Mutating an antibody Fv against a Roseateles SmpA/OmlA lipoprotein

The surface this antibody covers is a patch of beta strands, their connecting loops and the start of a neighbouring helix, with a tryptophan lying among charged and small polar side chains. It belongs to a SmpA/OmlA domain-containing lipoprotein from Roseateles.

Target sequence: MSARRTRGPVSRRQLLLGLAALAAGCAMTPAIRHDQLSLLSKGQTPAQVQALLGLPPLAQRSLTVEGRTLELHRYVLMTGSQPEVYVLAYEWGRLLYWGSIPEFKRQADPDLVRAITMMVGV

Starting Fv: VH: EVKLQESGGGLVQPGGSMKLSCVASGFTLDDSLMSWVRQSPEKGLEWVAEISVGPGNVATHYAESVKGKFIISRDDSKSRLYLQMNSLRAEDTGIYYCVLFIFNLRPTEYWGQGTSVTVSS VL: DIQLTQSPAFMAASPGEKVTITCSVSSSISTSALHWYQQKSETSPKPWIYGTSNLMSGVPVRFSGSGSGTSYSLTISSMEAEDAATYYCQQSTDPPATFGGGTKLEIK

Predicted structure:
Amino acid sequence: MSARRTRGPVSRRQLLLGLAALAAGCAMTPAIRHDQLSLLSKGQTPAQVQALLGLPPLAQRSLTVEGRTLELHRYVLMTGSQPEVYVLAYEWGRLLYWGSIPEFKRQADPDLVRAITMMVGV
Amino acid sequence: EVKLQESGGGLVQPGGSMKLSCVASGFTLDDSLMSWVRQSPEKGLEWVAEISVGPGNVATHYAESVKGKFIISRDDSKSRLYLQMNSLRAEDTGIYYCVLFIFNLRPTEYWGQGTSVTVSS
Amino acid sequence: DIQLTQSPAFMAASPGEKVTITCSVSSSISTSALHWYQQKSETSPKPWIYGTSNLMSGVPVRFSGSGSGTSYSLTISSMEAEDAATYYCQQSTDPPATFGGGTKLEIK
Repeated sequence: MSARRTRGPVSRRQLLLGLAALAAGCAMTPAIRHDQLSLLSKGQTPAQVQALLGLPPLAQRSLTVEGRTLELHRYVLMTGSQPEVYVLAYEWGRLLYWGSIPEFKRQADPDLVRAITMMVGV
Repeated sequence: EVKLQESGGGLVQPGGSMKLSCVASGFTLDDSLMSWVRQSPEKGLEWVAEISVGPGNVATHYAESVKGKFIISRDDSKSRLYLQMNSLRAEDTGIYYCVLFIFNLRPTEYWGQGTSVTVSS
Repeated sequence: DIQLTQSPAFMAASPGEKVTITCSVSSSISTSALHWYQQKSETSPKPWIYGTSNLMSGVPVRFSGSGSGTSYSLTISSMEAEDAATYYCQQSTDPPATFGGGTKLEIK
């Protein structure tokens, strides 16, 4: 096989289409900015949060932990170009806590720790 | 223990105004949400307005049926919640409850005993 | 606004009967956002079941709640006279939080 790139197994058009598809996919992924976190407050509903953030969560899951029903919403938080899993926890349909996975695991409330562990498996 | 006491209800003519008050005690105002809920025989329980109470942003929300007519407010120094009701109509008749949601270790909701509002000519 | 429809509006049950009250929600909501209140004559509503299935302190174990999506229920496994009351469902996903029309439960 020649070292010439013009006759490789992937055409320039396929490469450009692949890059465009990836860019479009990334642009459609719900991601929040770090500066939007200051908009969050305890007691907000999921609809209020979605209006403030301008995005729906990527996933949501209801969990029963120690006689509590918690609803966890997963987002991607972008700090510059660095994505991070970010989770919002609701009880009574009201925002109770929000943070990264490590921040949840450090919570004094053991029910939040258990809930995030159940959601992510570790 | 948490205690809520509403006041300011009574009889009012259509088109009139009335200001309801709620005194809250037995808890710290930080990280709480206060609301007004009304009840009538025809419409049952109806959420009216809410205001966040705490060190974060203060936000208010209203039911569409009262938007532009009612104003919810708070005075943290007196631990009071208010509902200014304007342009009252017969459909605003009911028992108005002060409701407190506290977000300490476990979120819990408390209800007052209600104050009666009658809009009648 | 999210609409909640309770059924039945009225019912009576003899002591020991099983009672089921339903709450239909106009669009799917989280199970964490569906709650039940008990109201007796001349008193304010009391939180009874929160987050679909979690009994408030002091609520007898004969009460249970279940459901998901758009369909929820409150069940009394064995009716007692003290259970006679009006029961309301409520959602708290969106402002305004909305209530069902209530189910008046009487003892026969």

HC and LC mark the antibody's heavy and light chains, each numbered sequentially, and residues without a chain label belong to the target. All structures here are computational predictions, and each outcome comes from scoring the modelled interface, not from measurement. Each design is compared with the template, the best design so far.

We begin with HC D31Q in CDR-H1, where the aspartate forms a salt bridge with target Lys42. The design scores level with the template and is not kept. Glutamine hydrogen bonds to the same lysine, so a neutral partner seems to serve as well as a charged one.

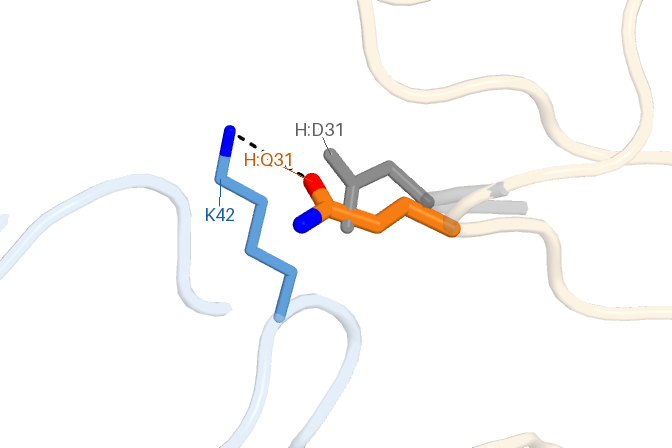
HC D31Q beside target Lys42, with the old side chain in gray, the new one in orange and the target in blue. Each close-up shows one of several predicted models, with close polar atoms joined by dashes; the text follows the consensus of the predictions, so the two can differ.

LC P95I replaces a CDR-L3 proline that rests against Thr45 and Gln48, where the target helix begins. It is predicted to be advantageous and enters the template. Isoleucine keeps the Gln48 contact, while HC Pro107 loses a backbone hydrogen bond to Trp92. The contacts do not explain the gain.

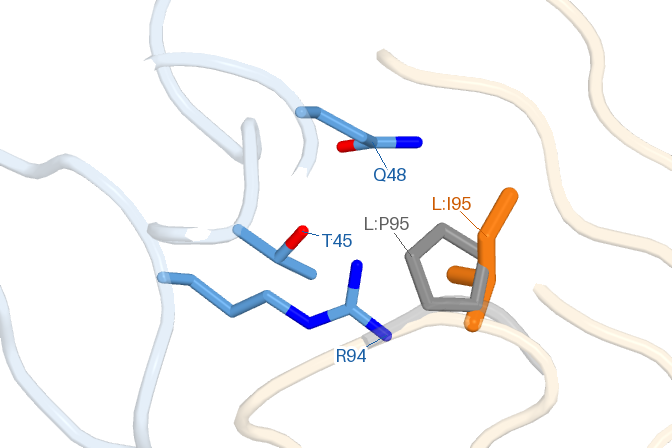
LC P95I with target Thr45, Gln48 and Arg94.

In CDR-H3, HC F101H changes a phenylalanine lying against Trp92. This design scores far below the template. Histidine still meets the tryptophan, but HC Leu105 loses its contacts with Arg68 and Asp109, and HC Pro107 leaves Glu91. A polar ring here may unsettle the rest of the loop.

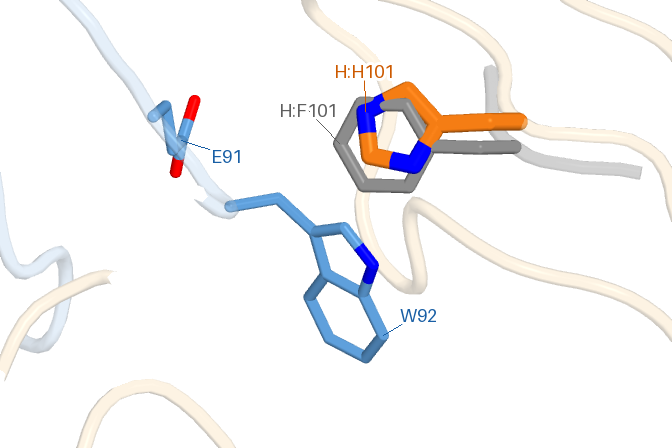
HC F101H with target Glu91 and Trp92.

Two residues along, HC F103L alters the phenylalanine covering Lys42 and Gly43. The mutation is predicted to be tolerated, and the template stays as it is. Leucine covers the same residues, which suggests that a nonpolar side chain suffices without a ring.

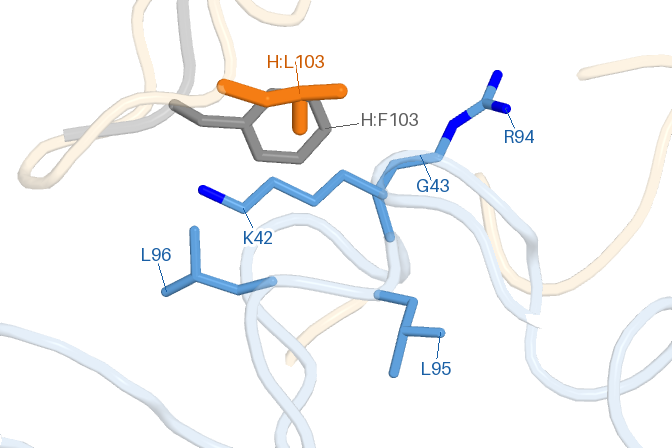
HC F103L with target Lys42, Gly43 and Arg94.

LC N54Q and LC S92R come together. The CDR-L2 asparagine hydrogen bonds to Thr69, and the CDR-L3 serine to the backbone of Trp92. The pair is predicted to bind much more weakly. Glutamine preserves the Thr69 bond, whereas arginine loses the backbone bond and brings its positive charge close to Arg94. That makes arginine the likelier cause, though neither mutation is tested alone.

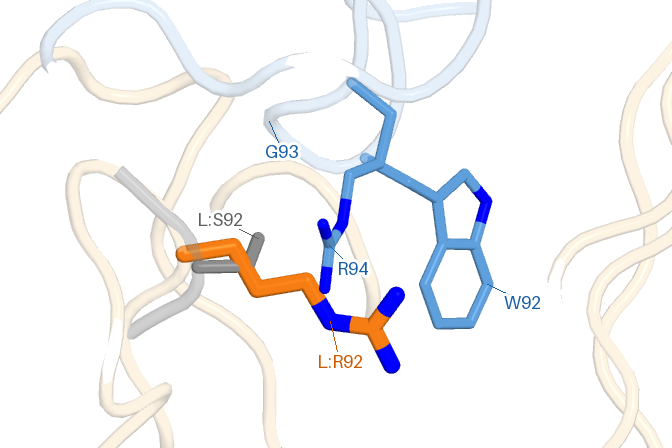
LC S92R with target Trp92, Gly93 and Arg94.

Another design combines LC G51Y, at a CDR-L2 glycine whose backbone bonds to Thr69, with LC S92P, at the serine that bonds to Trp92. It is predicted to be severely damaging. The complex cannot be modelled reliably, so there are no new contacts to read. Tyrosine may not fit where glycine did, and proline has no hydroxyl and constrains the backbone; either could be responsible.

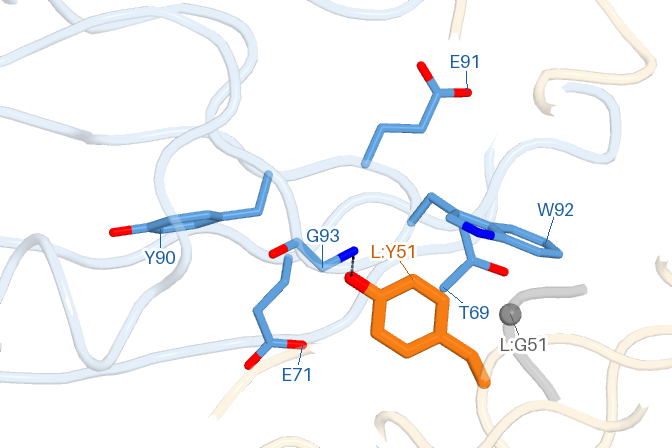
LC G51Y with target Thr69, Glu71 and the stretch from Tyr90 to Gly93.

HC F101S removes the ring that leans on Trp92. The design scores about the same as the template and is set aside. Serine makes no persistent contact with the target, and HC Leu33 comes away from Arg94. The phenylalanine's contact appears dispensable, so the histidine result probably reflects what histidine introduces.

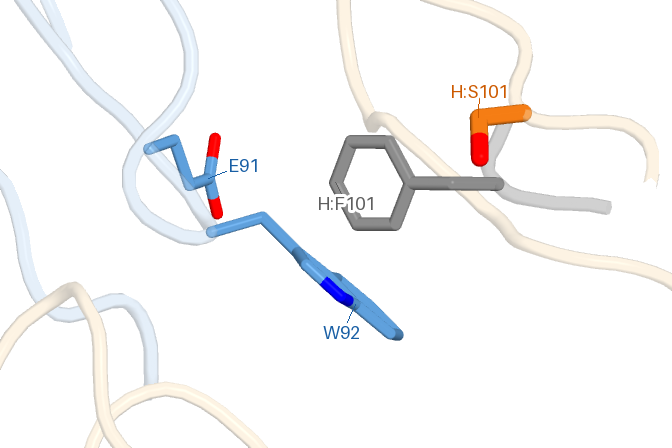
HC F101S with target Glu91 and Trp92.

HC D31Y puts an aromatic residue in place of the aspartate paired with Lys42. Predicted binding is essentially unchanged, and the aspartate stays. Tyrosine lies against the lysine and HC Asn57 gains a hydrogen bond to Ser41, perhaps offsetting the lost salt bridge.

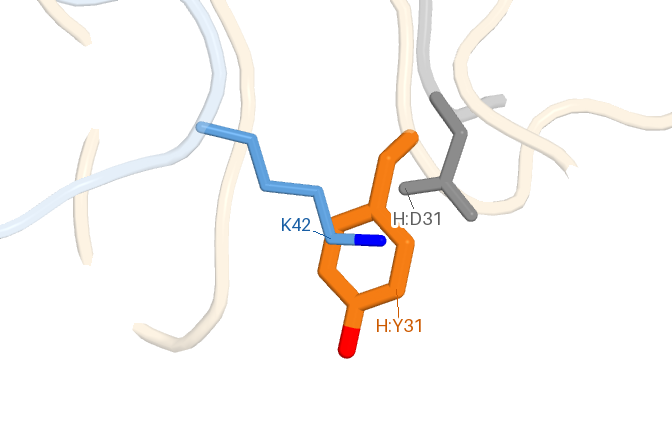
HC D31Y with target Lys42.

In CDR-L1, LC A33R replaces an alanine that only grazes Gly93. The result scores far below the template. No dependable binding arrangement emerges, so I can only infer that a long, charged side chain is hard to accommodate so near the Trp92 loop.

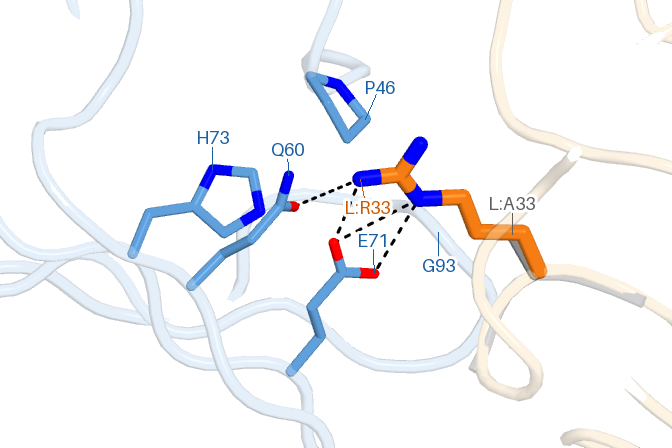
LC A33R with target Pro46, Glu71, His73 and Gly93.

HC D31T exchanges the salt-bridging partner of Lys42 for a short, branched residue. It is predicted to be tolerated but is not carried forward. Threonine has no lasting target contact, which argues that this position contributes little.

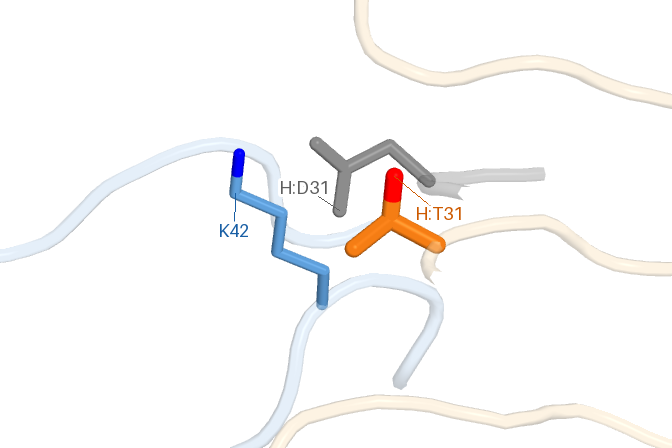
HC D31T with target Lys42.

LC S30W and LC T31W enlarge neighbouring CDR-L1 residues that hydrogen bond to Glu71 and Ser62, respectively. The design is predicted to bind more weakly. LC Trp30 spreads over Pro46, Glu71 and His73, while LC Trp31 bonds to Ser62 and reaches Thr69. However, the Glu71 hydrogen bond goes, and HC Leu105 and HC Pro107 lose contacts. The added bulk may shift the antibody at the expense of CDR-H3.

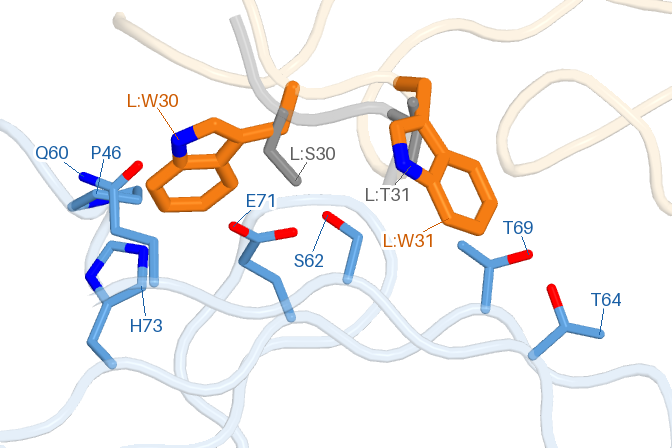
LC S30W and LC T31W with target Pro46, Ser62, Thr69, Glu71 and His73.

In CDR-L3, LC T93Y is paired with LC D94E. The threonine's backbone bonds to Thr45, and the aspartate sits against Ala47. This design scores far above the template and replaces it. Tyrosine retains the Thr45 bond, rests on Pro46 and adds a backbone-to-backbone hydrogen bond with Ala47. Glutamate only brushes the target, and LC Ser30 loses its bond to Glu71. A closer fit at the start of the helix probably explains the gain, although the two mutations cannot be credited separately.

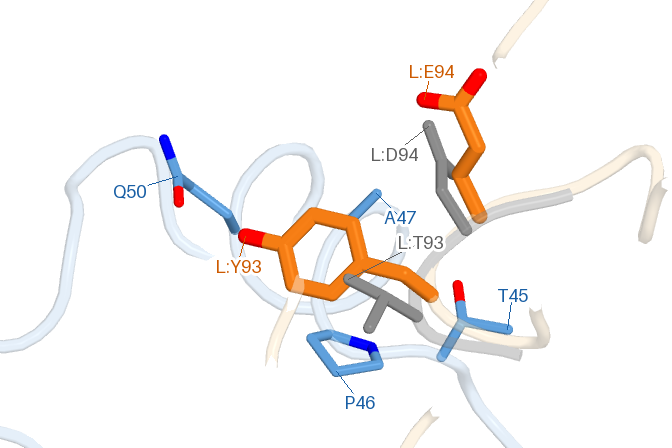
LC T93Y and LC D94E with target Thr45, Pro46, Ala47 and Gln50.

LC A97I changes a CDR-L3 alanine that has no consistent contact with the target. The design is predicted to bind more tightly and becomes the template. Isoleucine itself just reaches Thr45 and Arg94, but HC Leu33 now meets Gly43 and LC Tyr50 bonds to the backbone of Gly67. The benefit may be indirect, through better seating of the surrounding loops.

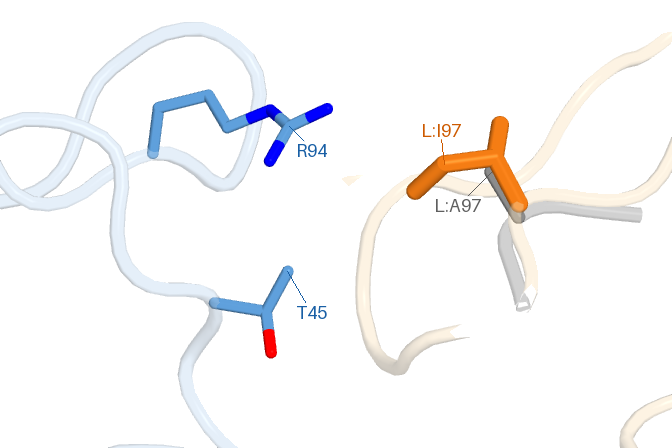
LC A97I with target Thr45 and Arg94.

HC F101L substitutes leucine for the phenylalanine, which in this template touches both Trp92 and Arg94. It scores below the template. Leucine keeps both partners, but LC Gly51 loses its bond to Thr69, even as HC Phe103 and LC Asn54 gain contacts. Since serine was tolerated in an earlier template, a differently shaped bulky residue may be more disruptive here than a small one.

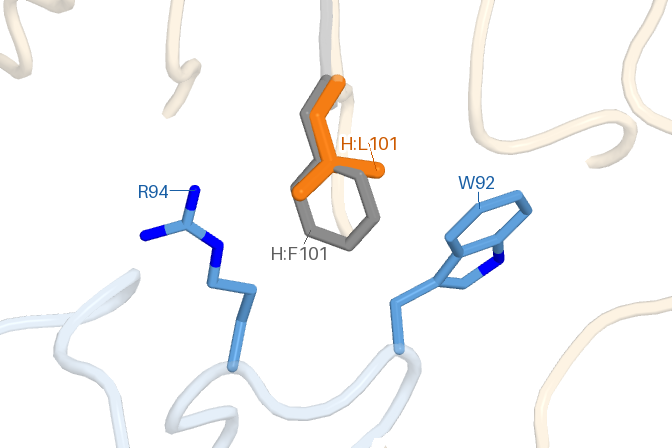
HC F101L with target Trp92 and Arg94, the old binder superimposed on the new pose.

LC S32K lengthens a CDR-L1 serine whose backbone pairs with that of Gly93. The mutation is predicted to be strongly damaging. Lysine lies along Thr69 and Glu71, the Gly93 bond disappears, and HC Pro107 loses its hold on Trp92 and Leu96. Making room for the long side chain seems to disturb the close approach to this target loop.

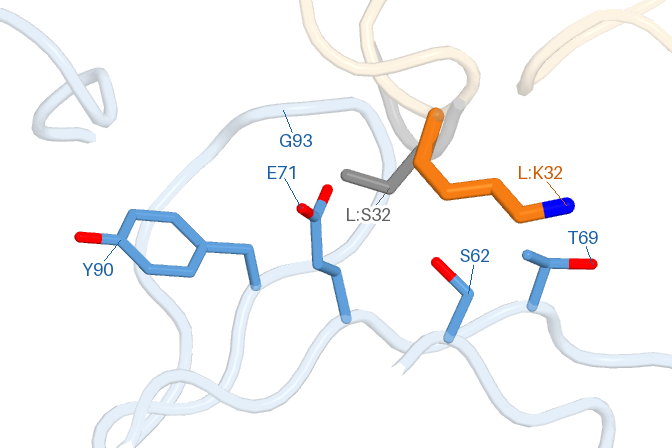
LC S32K with target Thr69, Glu71 and Gly93.

LC S92T adds a methyl group to the serine that bonds to the Trp92 backbone. The design scores on a par with the template, which is retained. Threonine makes the same bond, consistent with a small hydroxyl-bearing residue suiting this spot.

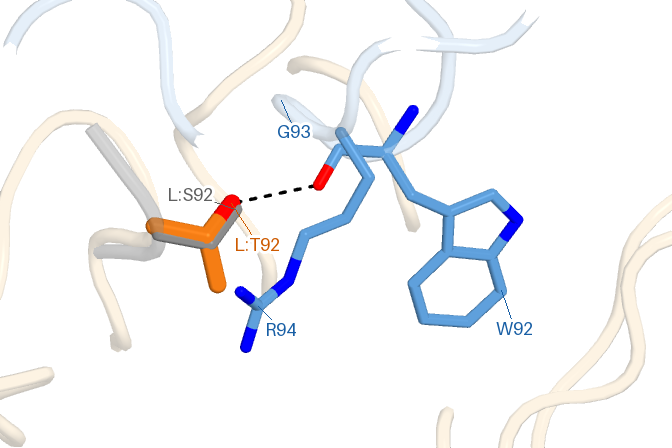
LC S92T with target Trp92, Gly93 and Arg94.

The best design overall carries LC P95I, LC T93Y, LC D94E and LC A97I, all in CDR-L3. It scores far above the starting Fv, and its interface is predicted with confidence.

Final Fv: VH: EVKLQESGGGLVQPGGSMKLSCVASGFTLDDSLMSWVRQSPEKGLEWVAEISVGPGNVATHYAESVKGKFIISRDDSKSRLYLQMNSLRAEDTGIYYCVLFIFNLRPTEYWGQGTSVTVSS VL: DIQLTQSPAFMAASPGEKVTITCSVSSSISTSALHWYQQKSETSPKPWIYGTSNLMSGVPVRFSGSGSGTSYSLTISSMEAEDAATYYCQQSYEIPITFGGGTKLEIK

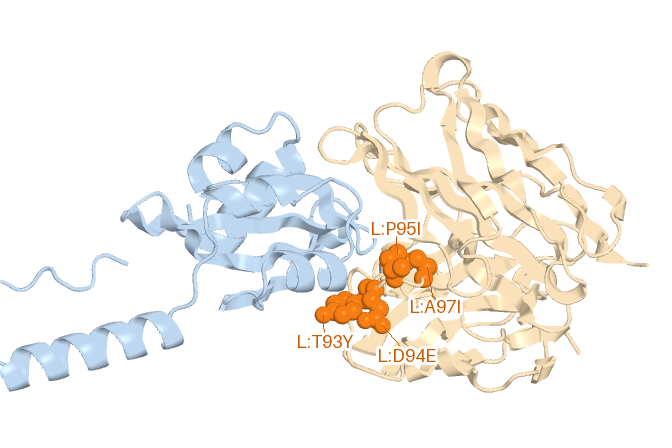
The final complex, with the target in pale blue, the binder in pale orange and the mutated side chains as orange spheres.

The predictions favor a binder that surrounds Trp92, here with LC His35, LC Tyr50, LC Met56 and CDR-H3, and pairs Arg94 with HC Glu50. Near that tryptophan loop they favor small residues: LC Ser32, LC Ala33, serine or threonine at LC 92, and probably LC Gly51. Toward the helix, from Thr45 to Gln48, they favor more hydrophobic bulk, with LC Tyr93 (tested only alongside LC Glu94) and isoleucines at LC 95 and 97.

Around Lys42 the modelled interface is forgiving: HC 31 accepts varied side chains, and HC 103 takes leucine as readily as phenylalanine. HC 101 does best with phenylalanine or serine. The predictions argue against histidine or leucine there, against paired tryptophans at LC 30 and 31, and especially against long, positively charged side chains beside the Trp92 loop.